# Shaping a minibinder against a LytTR family protein

The target is a LytTR family DNA-binding domain-containing protein from Intestinibaculum porci: MKVKTNISPKFQETYAIICSDALNEEVEEAVAMLSHQSQPIVVLDRERQVILKPADIYMVKVEGRDVFIYTKQHRYLSRKRLYSMKEQVPDLLQISKSTLVNKAYLDCFEPGFSGSLLIKLENGLSDYVSRHYLPAFKKYLGL

The starting binder has 64 residues: GEEEEVTDAELERIFDEADLLRAARRARPLRRFARVVRRYQRRQGKPISDDLLRDALMAYAEGQ

The site combines target strands bearing Phe109 and Leu117, a helical stretch bearing Arg131, Leu134, Lys138 and Leu141, and the terminal Leu143. The binder meets it mainly through helices 3 and 4. Below, residues numbered above 100 are the target's, and all others are the binder's.

All structures and binding outcomes here are computed, not measured. Each variant is compared with its parent sequence, the best design so far, and changes carry forward only where stated.

## 1. Ser49 to Ala and Arg54 to Trp

Loop residue Ser49 has no lasting target contact. Arg54, in helix 4, hydrogen-bonds to the Gly115 backbone and touches Leu134, but lies near the similarly charged Arg131. Predicted affinity for the pair improves, and both changes are kept.

Trp54 rests against Leu117, Val129, Ser130 and Arg131, and Leu53 now reaches Leu134, while Ala49 stays free. Replacing charge repulsion with a broad aromatic surface probably helps, although this variant cannot separate the two changes.

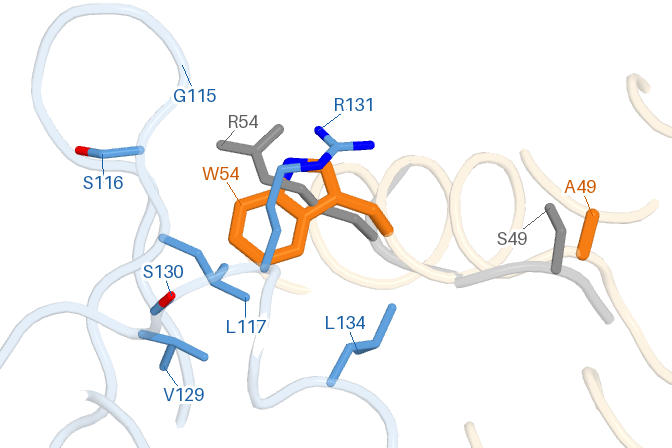
Arg54 to Trp and Ser49 to Ala (old side chains gray, new orange), with target residues including Leu117 and Arg131 in blue. Here and below, any dashes link polar atoms that lie close in one sampled model; the text follows the consensus of the predictions, so the two can differ.

## 2. Tyr60 to Ser

Tyr60, in helix 4, leans on Phe109. Assuming the binder acquires serine here, the complex is expected to be more stable, and the change carries forward.

Ser60 makes no persistent contact and Met58 loses Pro111, but Leu30 gains packing with Leu106 and a backbone hydrogen bond to Asp107. Removing the ring may let the binder settle differently.

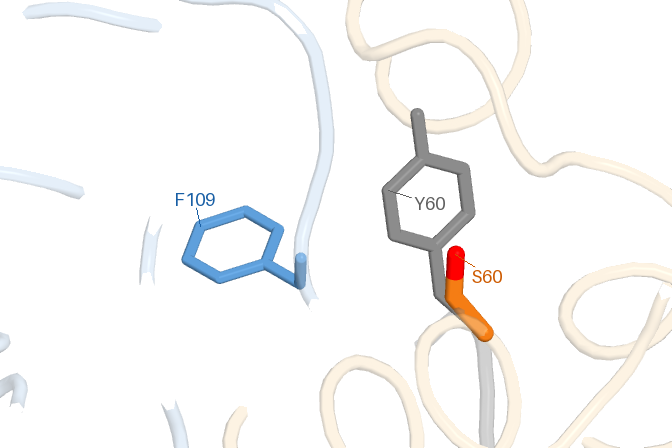
Tyr60 to Ser beside target Phe109.

## 3. Thr7 to Ser

Thr7 occupies a loop outside the interface. Judged against the parent sequence, the variant's modelled hold is neither firmer nor looser. Serine also stays clear of the target, which probably explains the indifference.

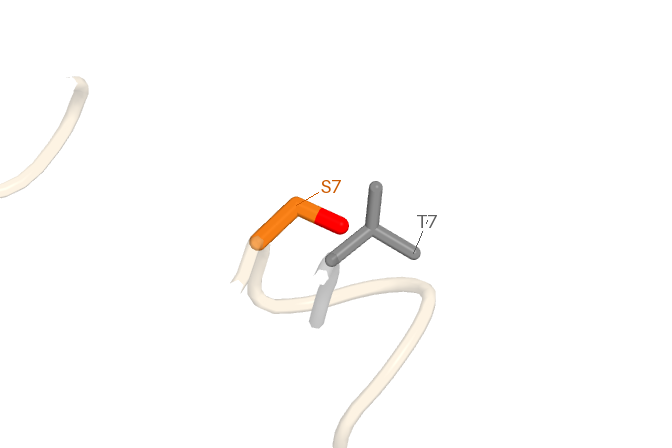
Thr7 to Ser, with no target residue nearby.

## 4. Val37 to Lys and Ala61 to Ile

Val37, in helix 3, touches Leu143, while Ala61, in helix 4, sits against Phe109, Glu110 and Pro111. With both changes, the predicted hold loosens sharply.

No reliable bound arrangement emerges. A charge beside Leu143, crowding at position 61, or both could be responsible.

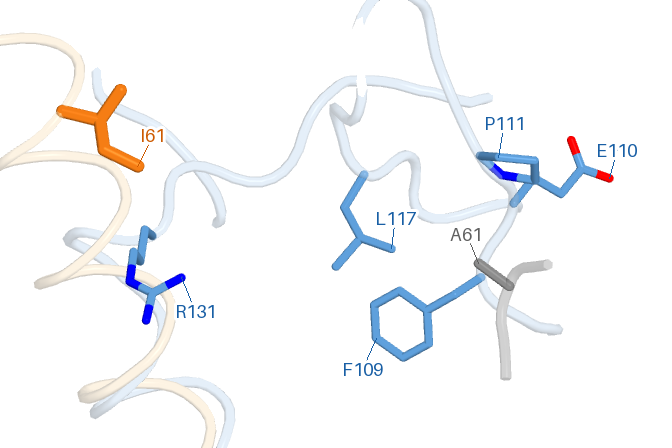
Ala61 to Ile, overlaid on the parent's pose near target Phe109, Glu110 and Pro111.

## 5. Pro29 to Thr and Leu53 to Phe

Loop residue Pro29 grazes Asp107, and Leu53, in helix 4, meets Leu134, Lys138 and Leu143. Computed affinity for this pair is essentially unaltered.

Phe53 keeps those partners and adds Phe137, while Thr29 has none. Leu30 loses Phe137 and its Asp107 hydrogen bond, and Trp54 loses Ser130, so gains and losses may cancel.

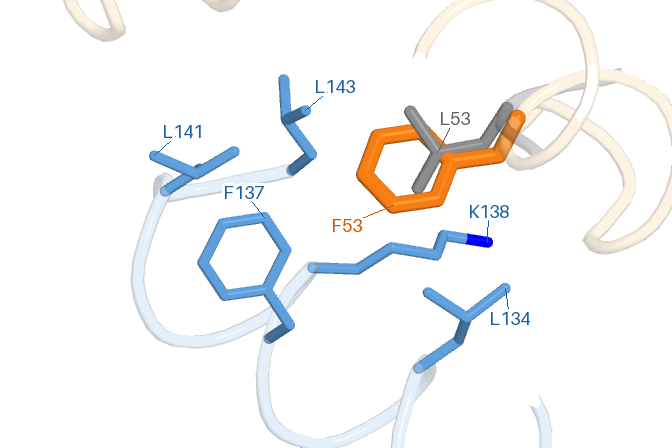
Leu53 to Phe among target Leu134, Phe137, Lys138 and Leu143.

## 6. Ala49 to Ser

Ala49 only brushes Lys138. If the binder regains its original serine, the complex is predicted to be about as stable as before. Serine makes the same glancing contact, which points to Trp54 as the source of the first variant's gain.

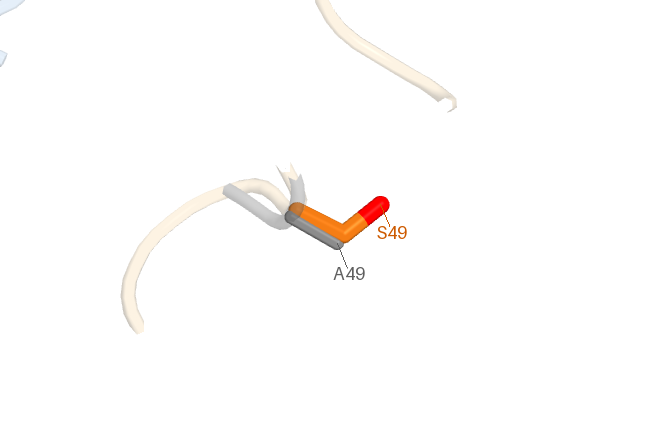
Ala49 to Ser, with no target residue close enough to draw.

## 7. Ile48 to Pro and Trp54 to Phe

Loop residue Ile48 forms a backbone hydrogen bond with Lys138, and Trp54 spans Leu117, Val129, Ser130, Arg131 and Leu134. Compared with the parent sequence, the predicted hold is far looser.

The binder's placement becomes uncertain. Proline may disturb the loop's hydrogen bond, and phenylalanine covers less surface, but neither effect is isolated.

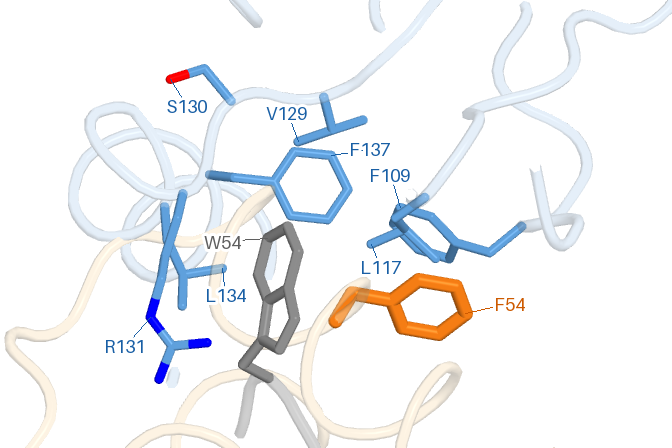
Trp54 to Phe, overlaid on the parent's pose near target Leu117, Arg131 and Leu134.

## 8. Ala61 to Val

Ala61 fits against Phe109, Glu110 and Pro111. With valine, the modelled hold loosens.

Val61 adds contact with Leu117, yet Leu30 loses Phe137 and its hydrogen bond to Asp107. The branched side chain may wedge the binder away from the target strand.

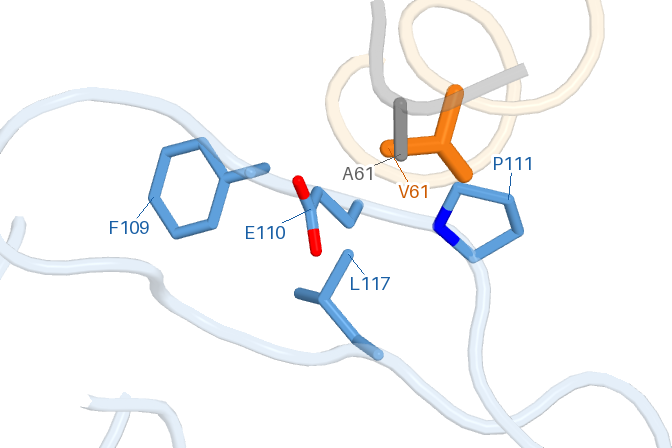
Ala61 to Val against target Phe109, Glu110, Pro111 and Leu117.

## 9. Leu53 to Arg

Leu53 lies among Leu134, Lys138 and Leu143. Predicted affinity with arginine is severely compromised, and no dependable pose is found. A positive charge probably suits neither the leucines nor the lysine, whereas nonpolar phenylalanine is tolerated in variant 5.

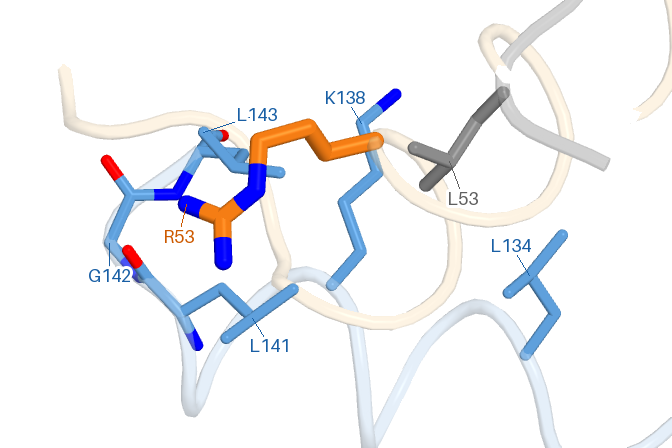
Leu53 to Arg, overlaid on the parent's pose near target Leu134, Lys138 and Leu143.

## 10. Arg38 to Phe

Arg38, in helix 3, hydrogen-bonds to the Leu141 backbone. Given phenylalanine instead, the complex is expected to remain about as stable. Phe38 merely skims Leu143, suggesting that the lost bond contributes little.

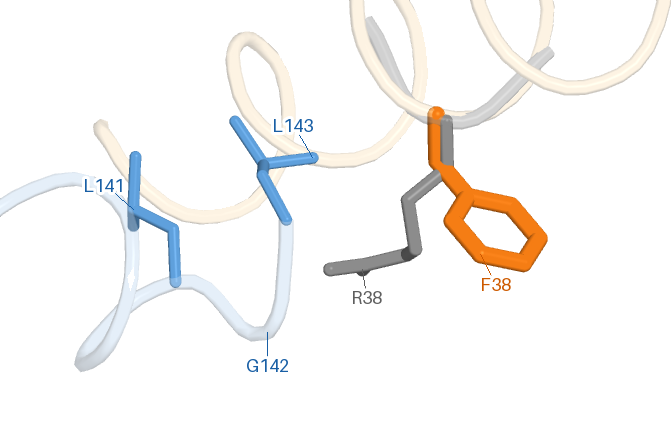
Arg38 to Phe beside target Leu141, Gly142 and Leu143.

## 11. Asp8 to Glu

Asp8, in helix 1, has no regular target partner. Against the parent sequence, the computed hold is much the same. Glutamate preserves the charge and likewise lies outside the interface.

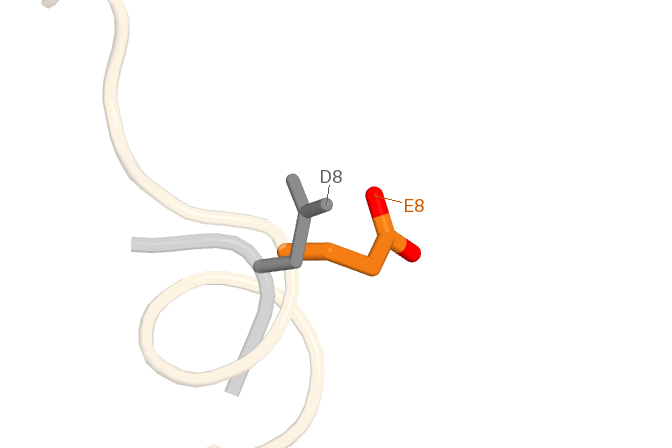
Asp8 to Glu, with no target residue nearby.

## 12. Asp51 to Trp and Trp54 to Asp

Asp51, in helix 4, forms a salt bridge with Arg131, and Trp54 covers the adjoining patch around Leu117. With the two swapped, the predicted hold loosens greatly.

The binder finds no convincing position. Losing the salt bridge, losing the aromatic packing, or burying a carboxylate could each contribute.

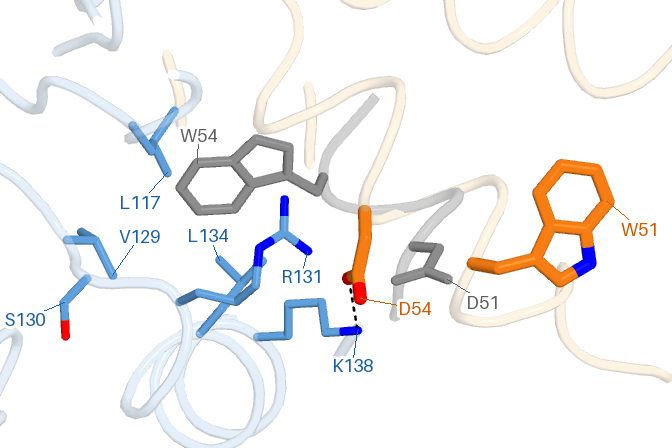
Asp51 to Trp and Trp54 to Asp near target Leu117, Arg131 and Leu134.

## 13. Leu53 to Asn and Leu57 to Trp

Leu53 contacts Leu134, Lys138 and Leu143, while Leu57, one helical turn along, meets Phe109 and Leu117. Modelled affinity for the pair falls steeply.

The bound geometry is unresolved. Asparagine may be too polar for its surroundings, or tryptophan too bulky.

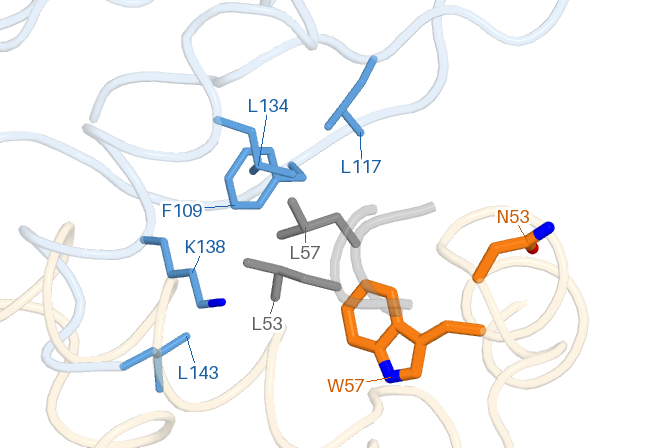
Leu53 to Asn and Leu57 to Trp, overlaid on the parent's pose near target Phe109, Leu117 and Leu134.

## 14. Leu57 to Ala

Leu57 points from helix 4 toward Phe109 and Leu117. Assuming the binder acquires alanine, the complex is predicted to be far more stable, and the change is retained.

Ala57 keeps both partners. Phe33 now reaches Phe109 and Ala34 reaches Leu141, though Trp54 loses Ser130. The shorter side chain plausibly lets helix 3 approach the target more closely.

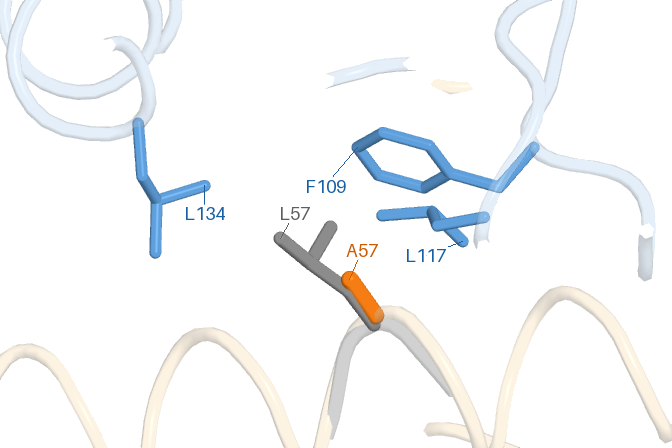
Leu57 to Ala facing target Phe109, Leu117 and Leu134.

## 15. Val37 to Leu

Val37 rests on Leu143. Judged against the parent sequence, the leucine variant's predicted hold is much looser. Leu37 touches the same residue, so the contacts do not explain the loss.

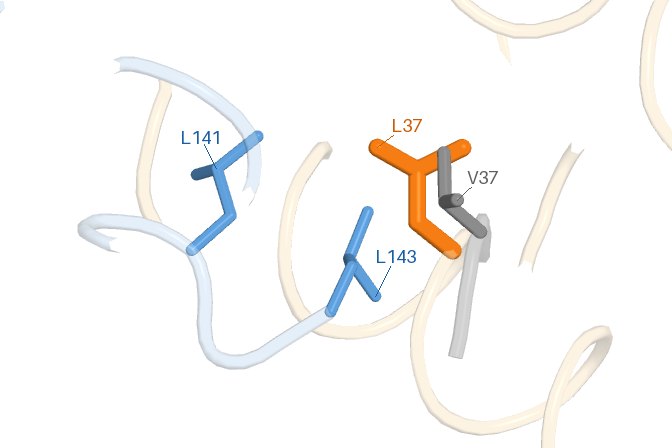
Val37 to Leu beside target Leu141 and Leu143.

## 16. Asp16 to Asn and Val37 to Leu

Loop residue Asp16 makes no sustained target contact, and Val37 meets Leu143. With both changes, the modelled hold tightens, and both enter the parent sequence.

Leu37 still touches Leu143, which Ile48 now also reaches, and Arg38 gains Gly142. Only Asn16 distinguishes this variant from the previous one, yet it stays off the interface. The reversal is unexplained and calls for caution.

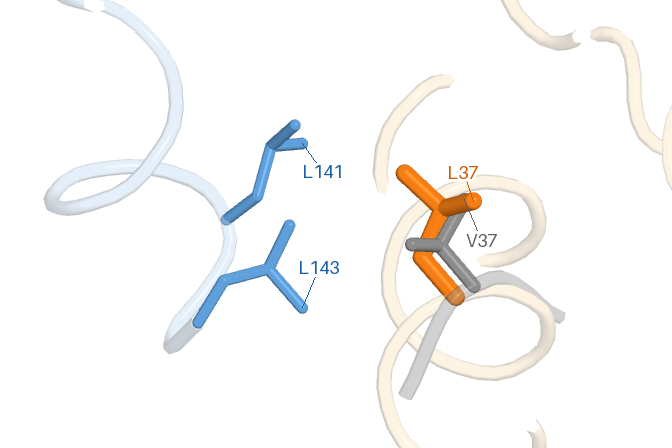
Val37 to Leu with target Leu141 and Leu143.

## 17. Met58 to Thr

Met58, in helix 4, lies across Gly115, Ser116 and Leu117. Predicted affinity with threonine is heavily compromised, leaving no trustworthy pose. The short, polar side chain probably cannot span this surface, and its branching may also weaken the helix.

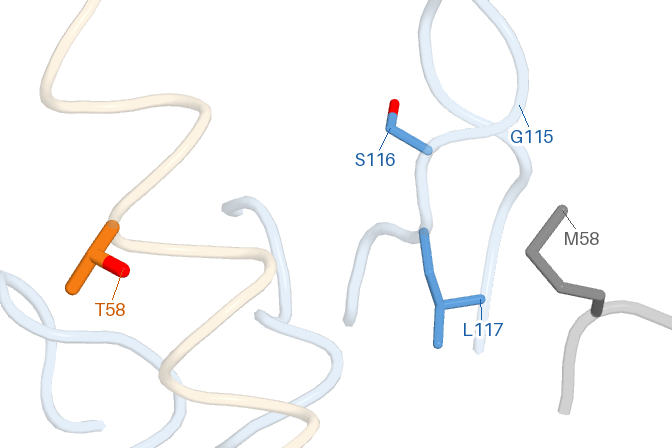
Met58 to Thr, overlaid on the parent's pose near target Gly115, Ser116 and Leu117.

## 18. Trp54 to Tyr

Trp54 now contacts Leu117, Arg131 and Leu134. If tyrosine replaces it, the complex is expected to be far less stable.

Tyr54 keeps both leucines and hydrogen-bonds to the Gly115 backbone, but leaves Arg131. The Arg28 salt bridge to Glu110 disappears, Ile48 loses Leu143, and Met58 loses Gly115. The smaller ring appears to shift the binder, at a cost the new bond cannot repay.

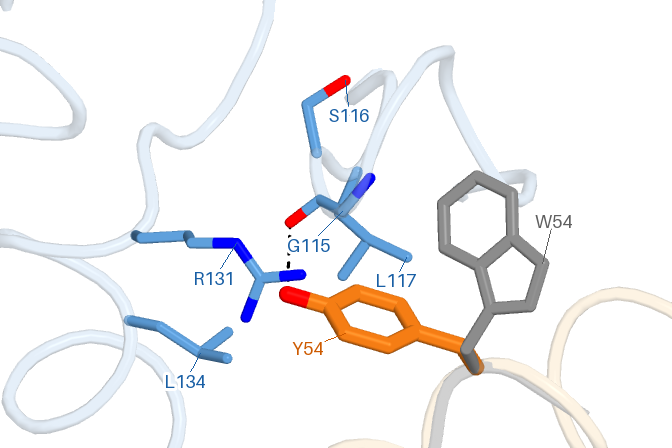
Trp54 to Tyr, with the parent overlaid on the new pose, near target Gly115, Leu117, Arg131 and Leu134.

## 19. Trp54 to Phe and Ala61 to Leu

Trp54 covers Leu117, Arg131 and Leu134, while Ala61 abuts Phe109, Glu110 and Pro111. Relative to the parent sequence, the computed hold is far looser.

No clear binding mode emerges. Variants 8 and 18 suggest that both extra bulk at position 61 and a smaller ring at 54 could contribute.

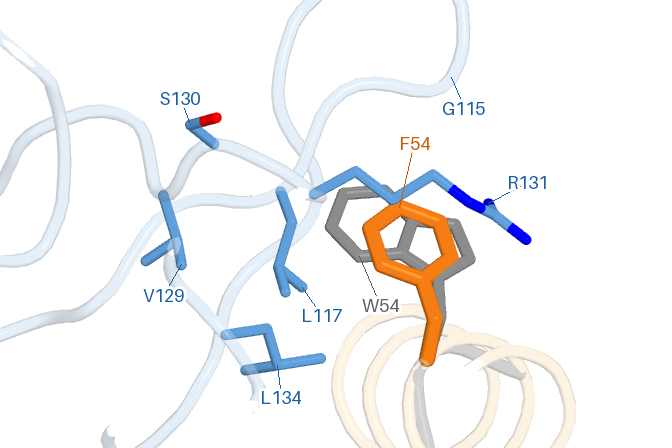
Trp54 to Phe, overlaid on the parent's pose near target Leu117, Arg131 and Leu134.

## The resulting design and what the target favors

Variant 16 is the best overall and is predicted to bind far better than the start. It carries Asn16, Leu37, Ala49, Trp54, Ala57 and Ser60: GEEEEVTDAELERIFNEADLLRAARRARPLRRFARVLRRYQRRQGKPIADDLLWDAAMASAEGQ

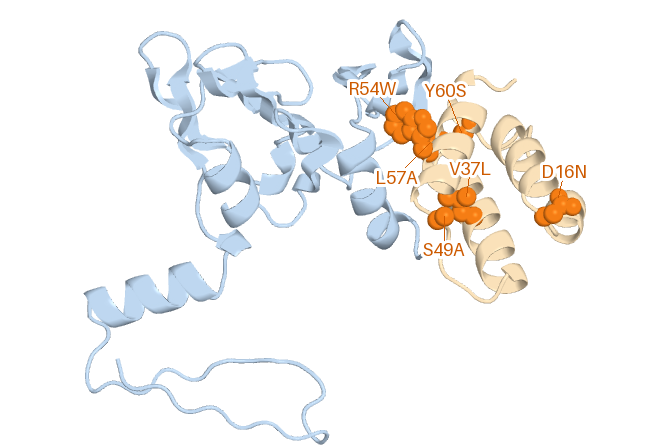
The final complex, with the target pale blue, the binder pale orange and the changed side chains as orange spheres.

The predictions favor an interface centered on helix 4, with tryptophan at 54 against Leu117, Arg131 and Leu134, methionine at 58 across Gly115 to Leu117, and a nonpolar residue at 53. Near Phe109 they prefer small side chains: alanine at 57 and 61, and serine at 60.

Around this core, Leu30 pairs with the Asp107 backbone, Phe33 and Ala34 cover Leu141, and Leu37 and Ile48 meet Leu143. Salt bridges join Arg28 to Glu110, Asp50 to Lys138 and Asp51 to Arg131, although none is tested alone. Leucine at 37 is favored only alongside Asn16.

The predictions argue against positive charge at 53 or 54, a smaller ring at 54, threonine at 58, and added bulk facing Phe109, even when that bulk makes an extra contact.